A minibinder for the Salmonella phage protein gp14

Our starting design was a minibinder of 82 residues that rested two helices against its target, protein gp14 from a Salmonella phage.

The target sequence: MITFTPTRNIDLIEMVGNHPDIIAGSNNGDGYDYKPECRYFEVNVHGQFGGIVYYNEIQPMTFDCHAMYLPEIRGFSKEIGLAFWRYILTNTTVQCVTSFAARKFADGQMYCAMIGLKRVGTIKKYFKGVDDVTFYAATREELTELLNNGR

The starting binder: MRSRMEREYRRLPPREARIFFLLYLVLRVIWRAGVGGENPPPEVAEELFEIFRREARAGRSREELVAIARRFAEEVVRRYRR

Backbone model:
């Protein structure tokens, strides 16, 4: 069973985001700082804490979504992503989700595609004037269709 | 503002960061079972971090550090249940 619990635990969020097994692969080697505009959720997989999923409502009804998974639950990452889509479609008015991954991190780009997001393009030098970033998106309707068909 | 623990956690060698994160999760399990609520207060997490720093520098093994964290968490539960 996969569950999402809202959290305001800054200690936990920053320890996860700055965990060596996350910062090296997910945060482009940079430290992660808690952002008060984001909504954060603890992810539990079969009773085990597995990480943090979060989003920022960057435009009305548009959620920019990200995940920080500890190694122990990464085998469930597709299931967690699909479960999170079901969660936010049920509990919010979201119409569009976005995400992004640095072009140099193939795993992040593969994950975005795996959970049903569509590649919209790459913005050169987006991170600090150096790293290119690939952006992904899907609409509520696209996610709903995915979830209805994904079995 | 970022706490002292949050600043110094980022500076830990990877092995130590993994161990402290494990200790924090042990604290949280015991806290939830004994006190209730989702999370220990930040000052309790800070106290655990200081214990970790001292005992890790003293050469304690991972297993010893877990045992120390468990005992600390049980003491903290007694403190907060009153």

The binder's first helix lay along target residues D11, E14, M15 and N18. Its second helix ran from the target's P20 and D21, across a hydrophobic patch around L12, M15 and F49, to E42. All structures and binding effects here were computed, and none was tested by experiment.

We began with two substitutions in the binder, S to K at position 3 and F to M at position 21. S3, in a loop, had no steady partner, while F21, on the second helix, nestled against the target's L12, M15, V16, H19, F49 and L70. The predicted call: worse. K3 formed a salt bridge with target D33, but M21 missed L12 and H19, the pose shifted, and binder R2 lost its salt bridges. Methionine may have filled the patch less well than a ring, though the substitutions were not separated.

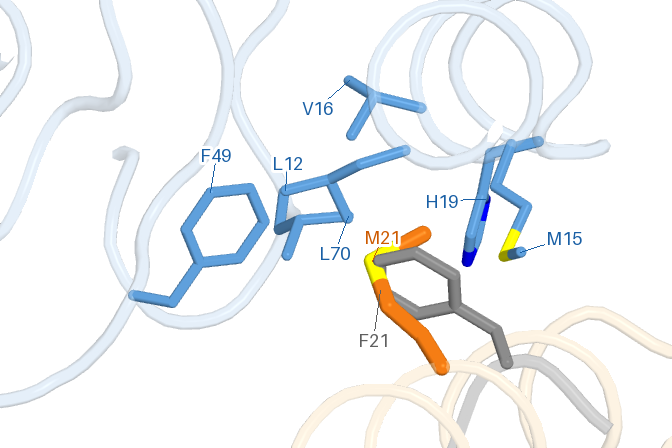
F to M at position 21, with the old side chain gray, the new one orange, and target L12, M15, V16, H19, F49 and L70 blue. Each close-up shows one of several predicted models, with close polar atoms joined by dashes; the text goes by what most predictions agree on, which may be fewer bonds.

Next came R to S at position 32, on the second helix, where arginine paired with target E42. This was predicted to be binding-neutral. Serine made no lasting contact, so that salt bridge probably contributed little. The starting design stayed.

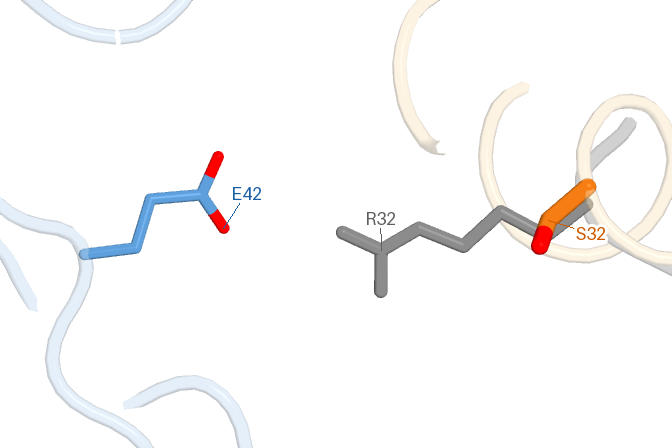
R to S at position 32, beside target E42.

On the same helix, R to Y at position 18 replaced an arginine that leaned on target P20 and formed a salt bridge with D21. This binder was expected to stick far worse than the best design so far. Tyrosine touched target H19 instead, and binder F21 lost contact with the target's L12 and F49. The charge pair may have held this end of the helix in register.

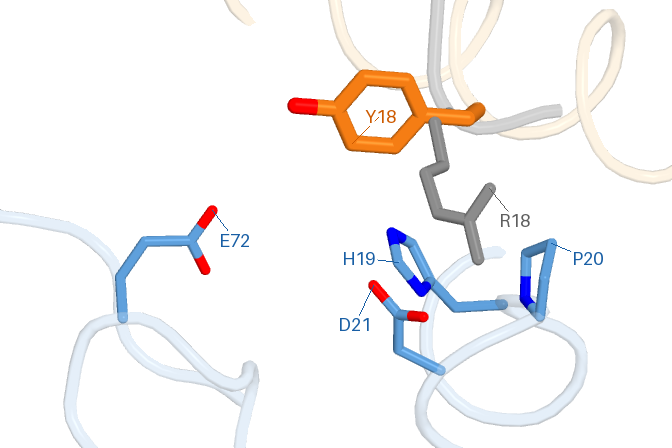
R to Y at position 18, with target H19, P20, D21 and E72.

On the first helix we had R to S at position 10. Arginine bridged to target E14 and D33, lay against N18 and hydrogen-bonded to the backbone of Y32. Given this substitution, modelled binding dropped. Serine kept only the N18 contact, presumably lacking the reach and charge for the rest.

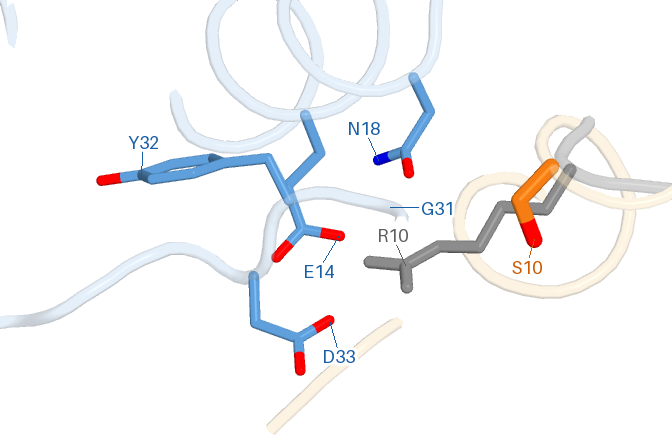
R to S at position 10, with target E14, N18, Y32 and D33.

R to W at position 10 replaced that same arginine, with its network of polar contacts. The change greatly decreased predicted affinity. Tryptophan hydrogen-bonded to target N18 and rested on N18, Y32 and D33, but the salt bridges were gone, as were those of binder R2. Bulk apparently could not replace positive charge beside these acidic residues.

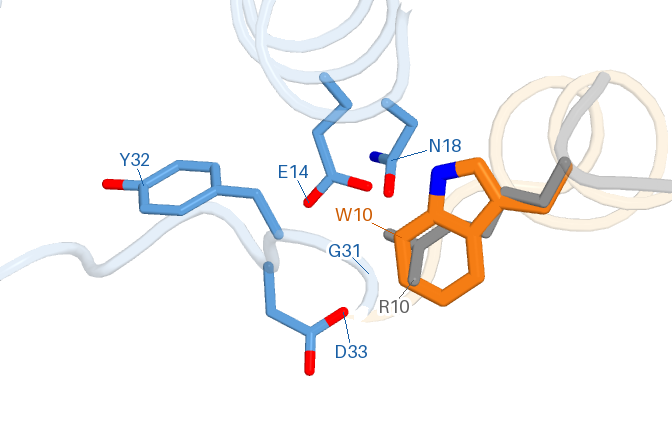
R to W at position 10, with target E14, N18, Y32 and D33.

Still on the starting design, N to D at position 39 altered a loop residue that touched and hydrogen-bonded to target N9. The computed call: better. Aspartate kept those contacts and sat near the like charge of target E42, while binder Y9 lost its hydrogen bond to the backbone of target M15. These contacts did not explain the gain. D39 was carried forward.

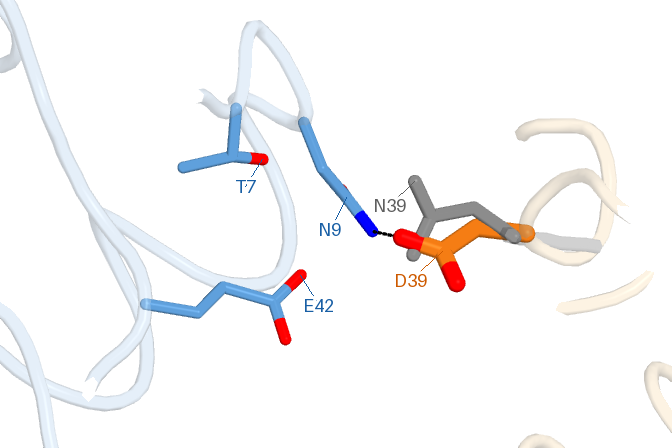
N to D at position 39, with target T7, N9 and E42.

The next variant combined E to F at position 6 and Y to D at position 9, both on the first helix. E6 sat near the target's similarly charged D11 and E14, and Y9 lay against its M15 and N18. The pair was a predicted loss for binding. F6 reached target E14, M15 and N18, but D9 found no stable partner, and binder R2 and R10 lost their bridges to E14. Trading a ring for an acid near an acidic surface may have outweighed any benefit at position 6.

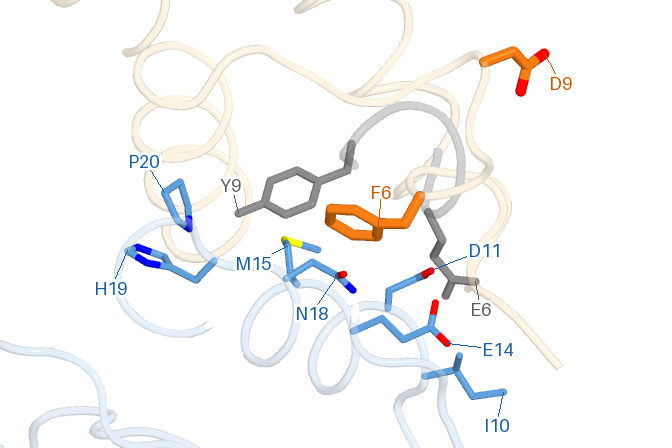
E to F at position 6 and Y to D at position 9, with target residues including D11, E14, M15 and N18.

Then came R to N at position 10 with F to V at position 20. R10 engaged target E14, N18, Y32 and D33, and F20, on the second helix, touched target M15. This binder was predicted to stick far worse than the best design so far. It could not be placed reliably, leaving no new contacts to read. Losing R10 again was a plausible cause, though the smaller valine may have contributed.

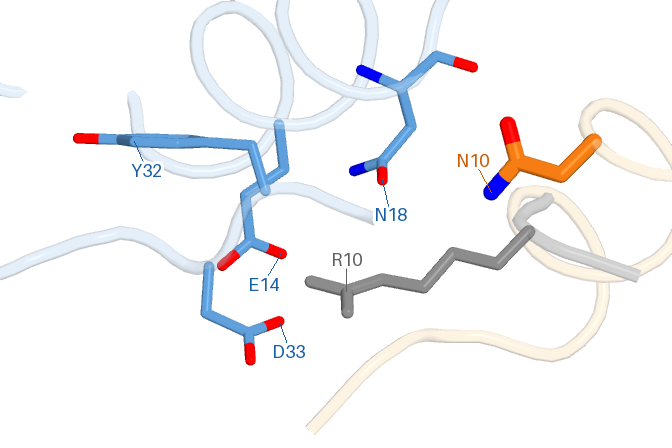
R to N at position 10, with target E14, N18, Y32 and D33.

On the second helix, L to V at position 25 came with R to K at position 32. Leucine touched target F49, and arginine paired with target E42. With these substitutions, computed binding dropped. Valine had no steady contact, and lysine only grazed E42. Since serine had been tolerated at position 32, the lost F49 contact was the likelier cause.

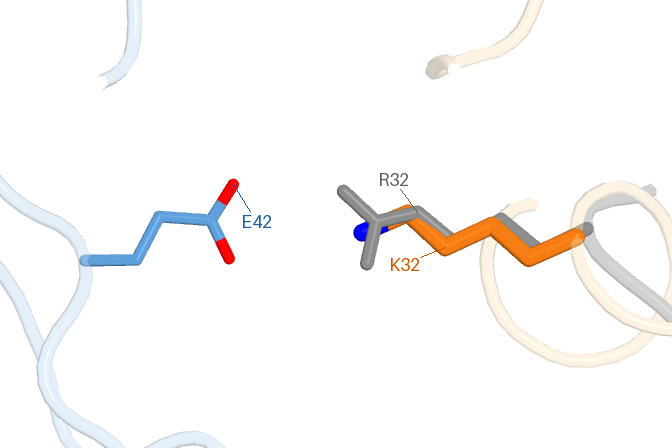
R to K at position 32, beside target E42.

S to R at position 3 changed a loop serine that only brushed target D11. The change did not appreciably alter predicted affinity and was not kept. Arginine formed a salt bridge with D11, and binder Y9 regained its backbone hydrogen bond. A charge pair so near the chain's end may have been too exposed to matter.

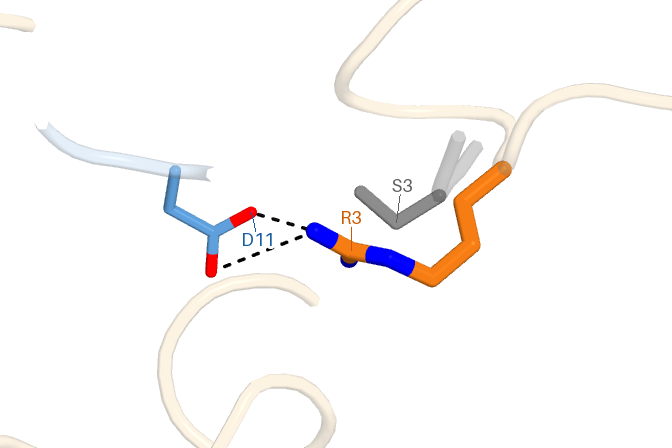
S to R at position 3, beside target D11.

Another variant joined Y to S at position 9 with P to V at position 14. Y9 lay against target M15 and N18, and P14, early in the second helix, met target P20. The predicted call: far worse. No dependable pose emerged. Both variants lacking Y9 had now fared poorly, suggesting that its ring mattered, although neither changed it alone.

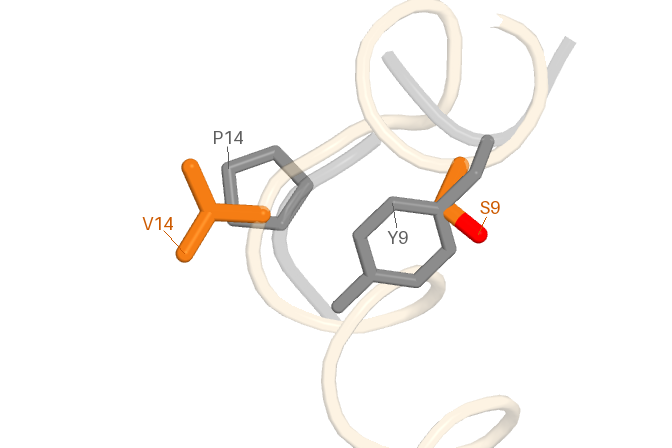
Y to S at position 9 and P to V at position 14, with the old binder laid onto the new pose and no target residue near enough to draw.

E to M at position 6 replaced the glutamate near target D11 and E14. This was a predicted gain for binding. Methionine settled against target E14 and M15, and binder Y9 recovered its hydrogen bond to the M15 backbone. The likely reason was that nonpolar contact replaced charge repulsion, a benefit that losing Y9 could have masked in the phenylalanine variant. M6 joined D39 in the best design so far.

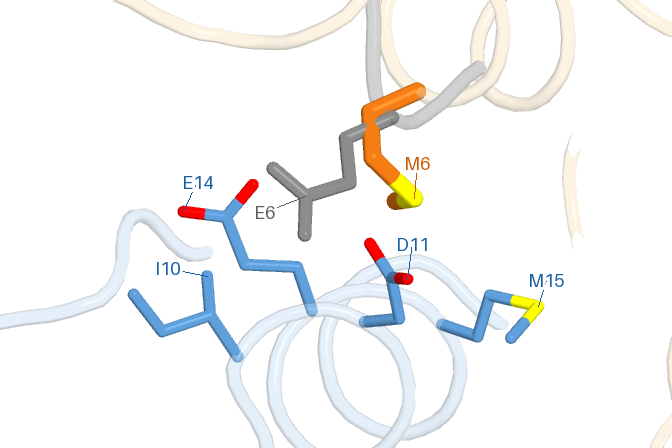
E to M at position 6, with target I10, D11, E14 and M15.

P to W at position 14 revisited the proline facing target P20. This binder was expected to stick about as well as the best design so far. Tryptophan also touched P20, and binder R2 gained contacts with target E14, D33 and Y34. The larger ring found no additional partner, which may be why it added little. Proline stayed.

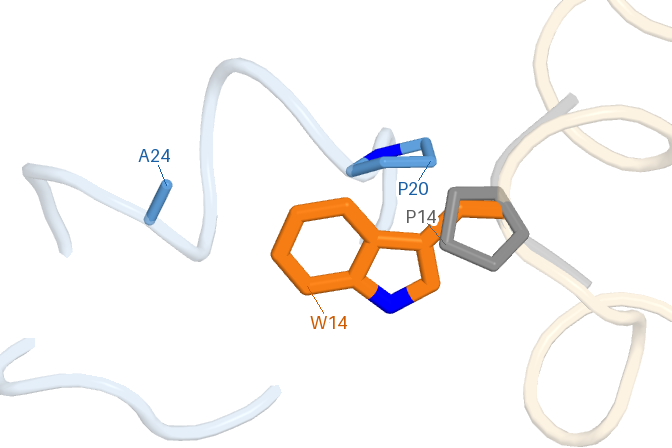
P to W at position 14, with target P20 and A24.

F to Y at position 21 added a hydroxyl to the ring then contacting target M15, V16, H19, F49 and L70. Modelled binding stayed about level. Tyrosine held on to H19, F49 and L70 but gave up M15 and V16, so an aromatic ring in that part of the patch may have sufficed. Phenylalanine was retained.

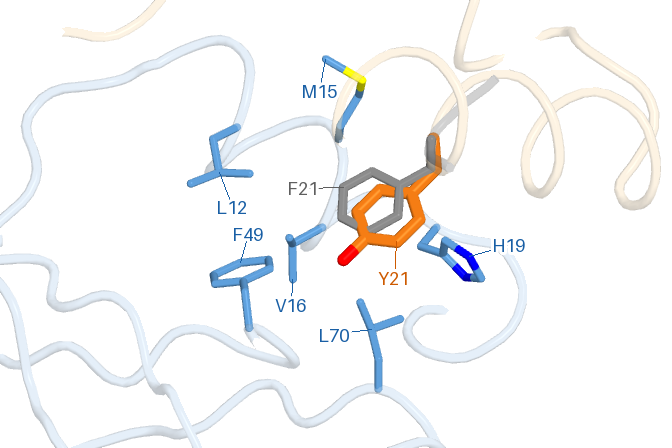
F to Y at position 21, with target L12, M15, V16, H19, F49 and L70.

R to L at position 28 came with W to F at position 31, both on the second helix. R28 formed a salt bridge with target E42, while W31 had no persistent target contact. Together, the changes increased predicted affinity, and both were kept. L28 gave up the bridge and rested on target L12, while F31 still had no steady partner. Extending the hydrophobic contact was a plausible reason, but neither substitution was tried alone.

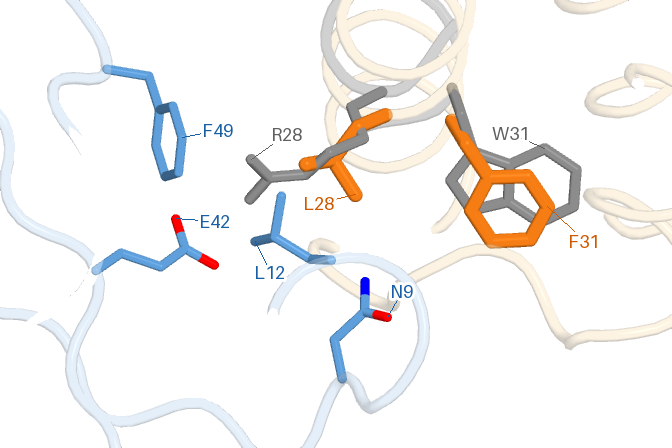
R to L at position 28 and W to F at position 31, with target N9, L12, E42 and F49.

That made the overall best design the one carrying M6, L28, F31 and D39. It was predicted to bind far better than the start, with a confidently modelled interface.

Its sequence: MRSRMMREYRRLPPREARIFFLLYLVLLVIFRAGVGGEDPPPEVAEELFEIFRREARAGRSREELVAIARRFAEEVVRRYRR

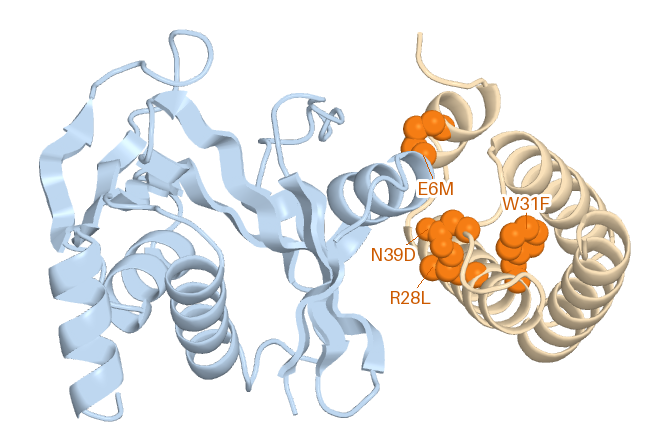
The whole final complex, with the target pale blue, the binder pale orange, and side chains that differ from the start as orange spheres.

So what did this target want from a binder? The predictions favored a hydrophobic center with well-placed positive charges around it. The clearest cases were binder R10, reaching target E14 and D33, and binder R18, reaching target D21. For the center, they favored methionine at position 6 and accepted either phenylalanine or tyrosine at 21. Binder Y9, F20, L25 and L28 covered the target's M15, F49 and L12, although the evidence for them came only from paired substitutions. Aspartate was favored at binder position 39 for no evident reason, while positions 3, 14 and 32 each tolerated the single substitution tried there.

The predictions argued against replacing the arginines at binder positions 10 and 18 with neutral residues, against an acid at position 6 and probably at 9, and, more tentatively, against shrinking the side chains that covered the target's hydrophobic patch.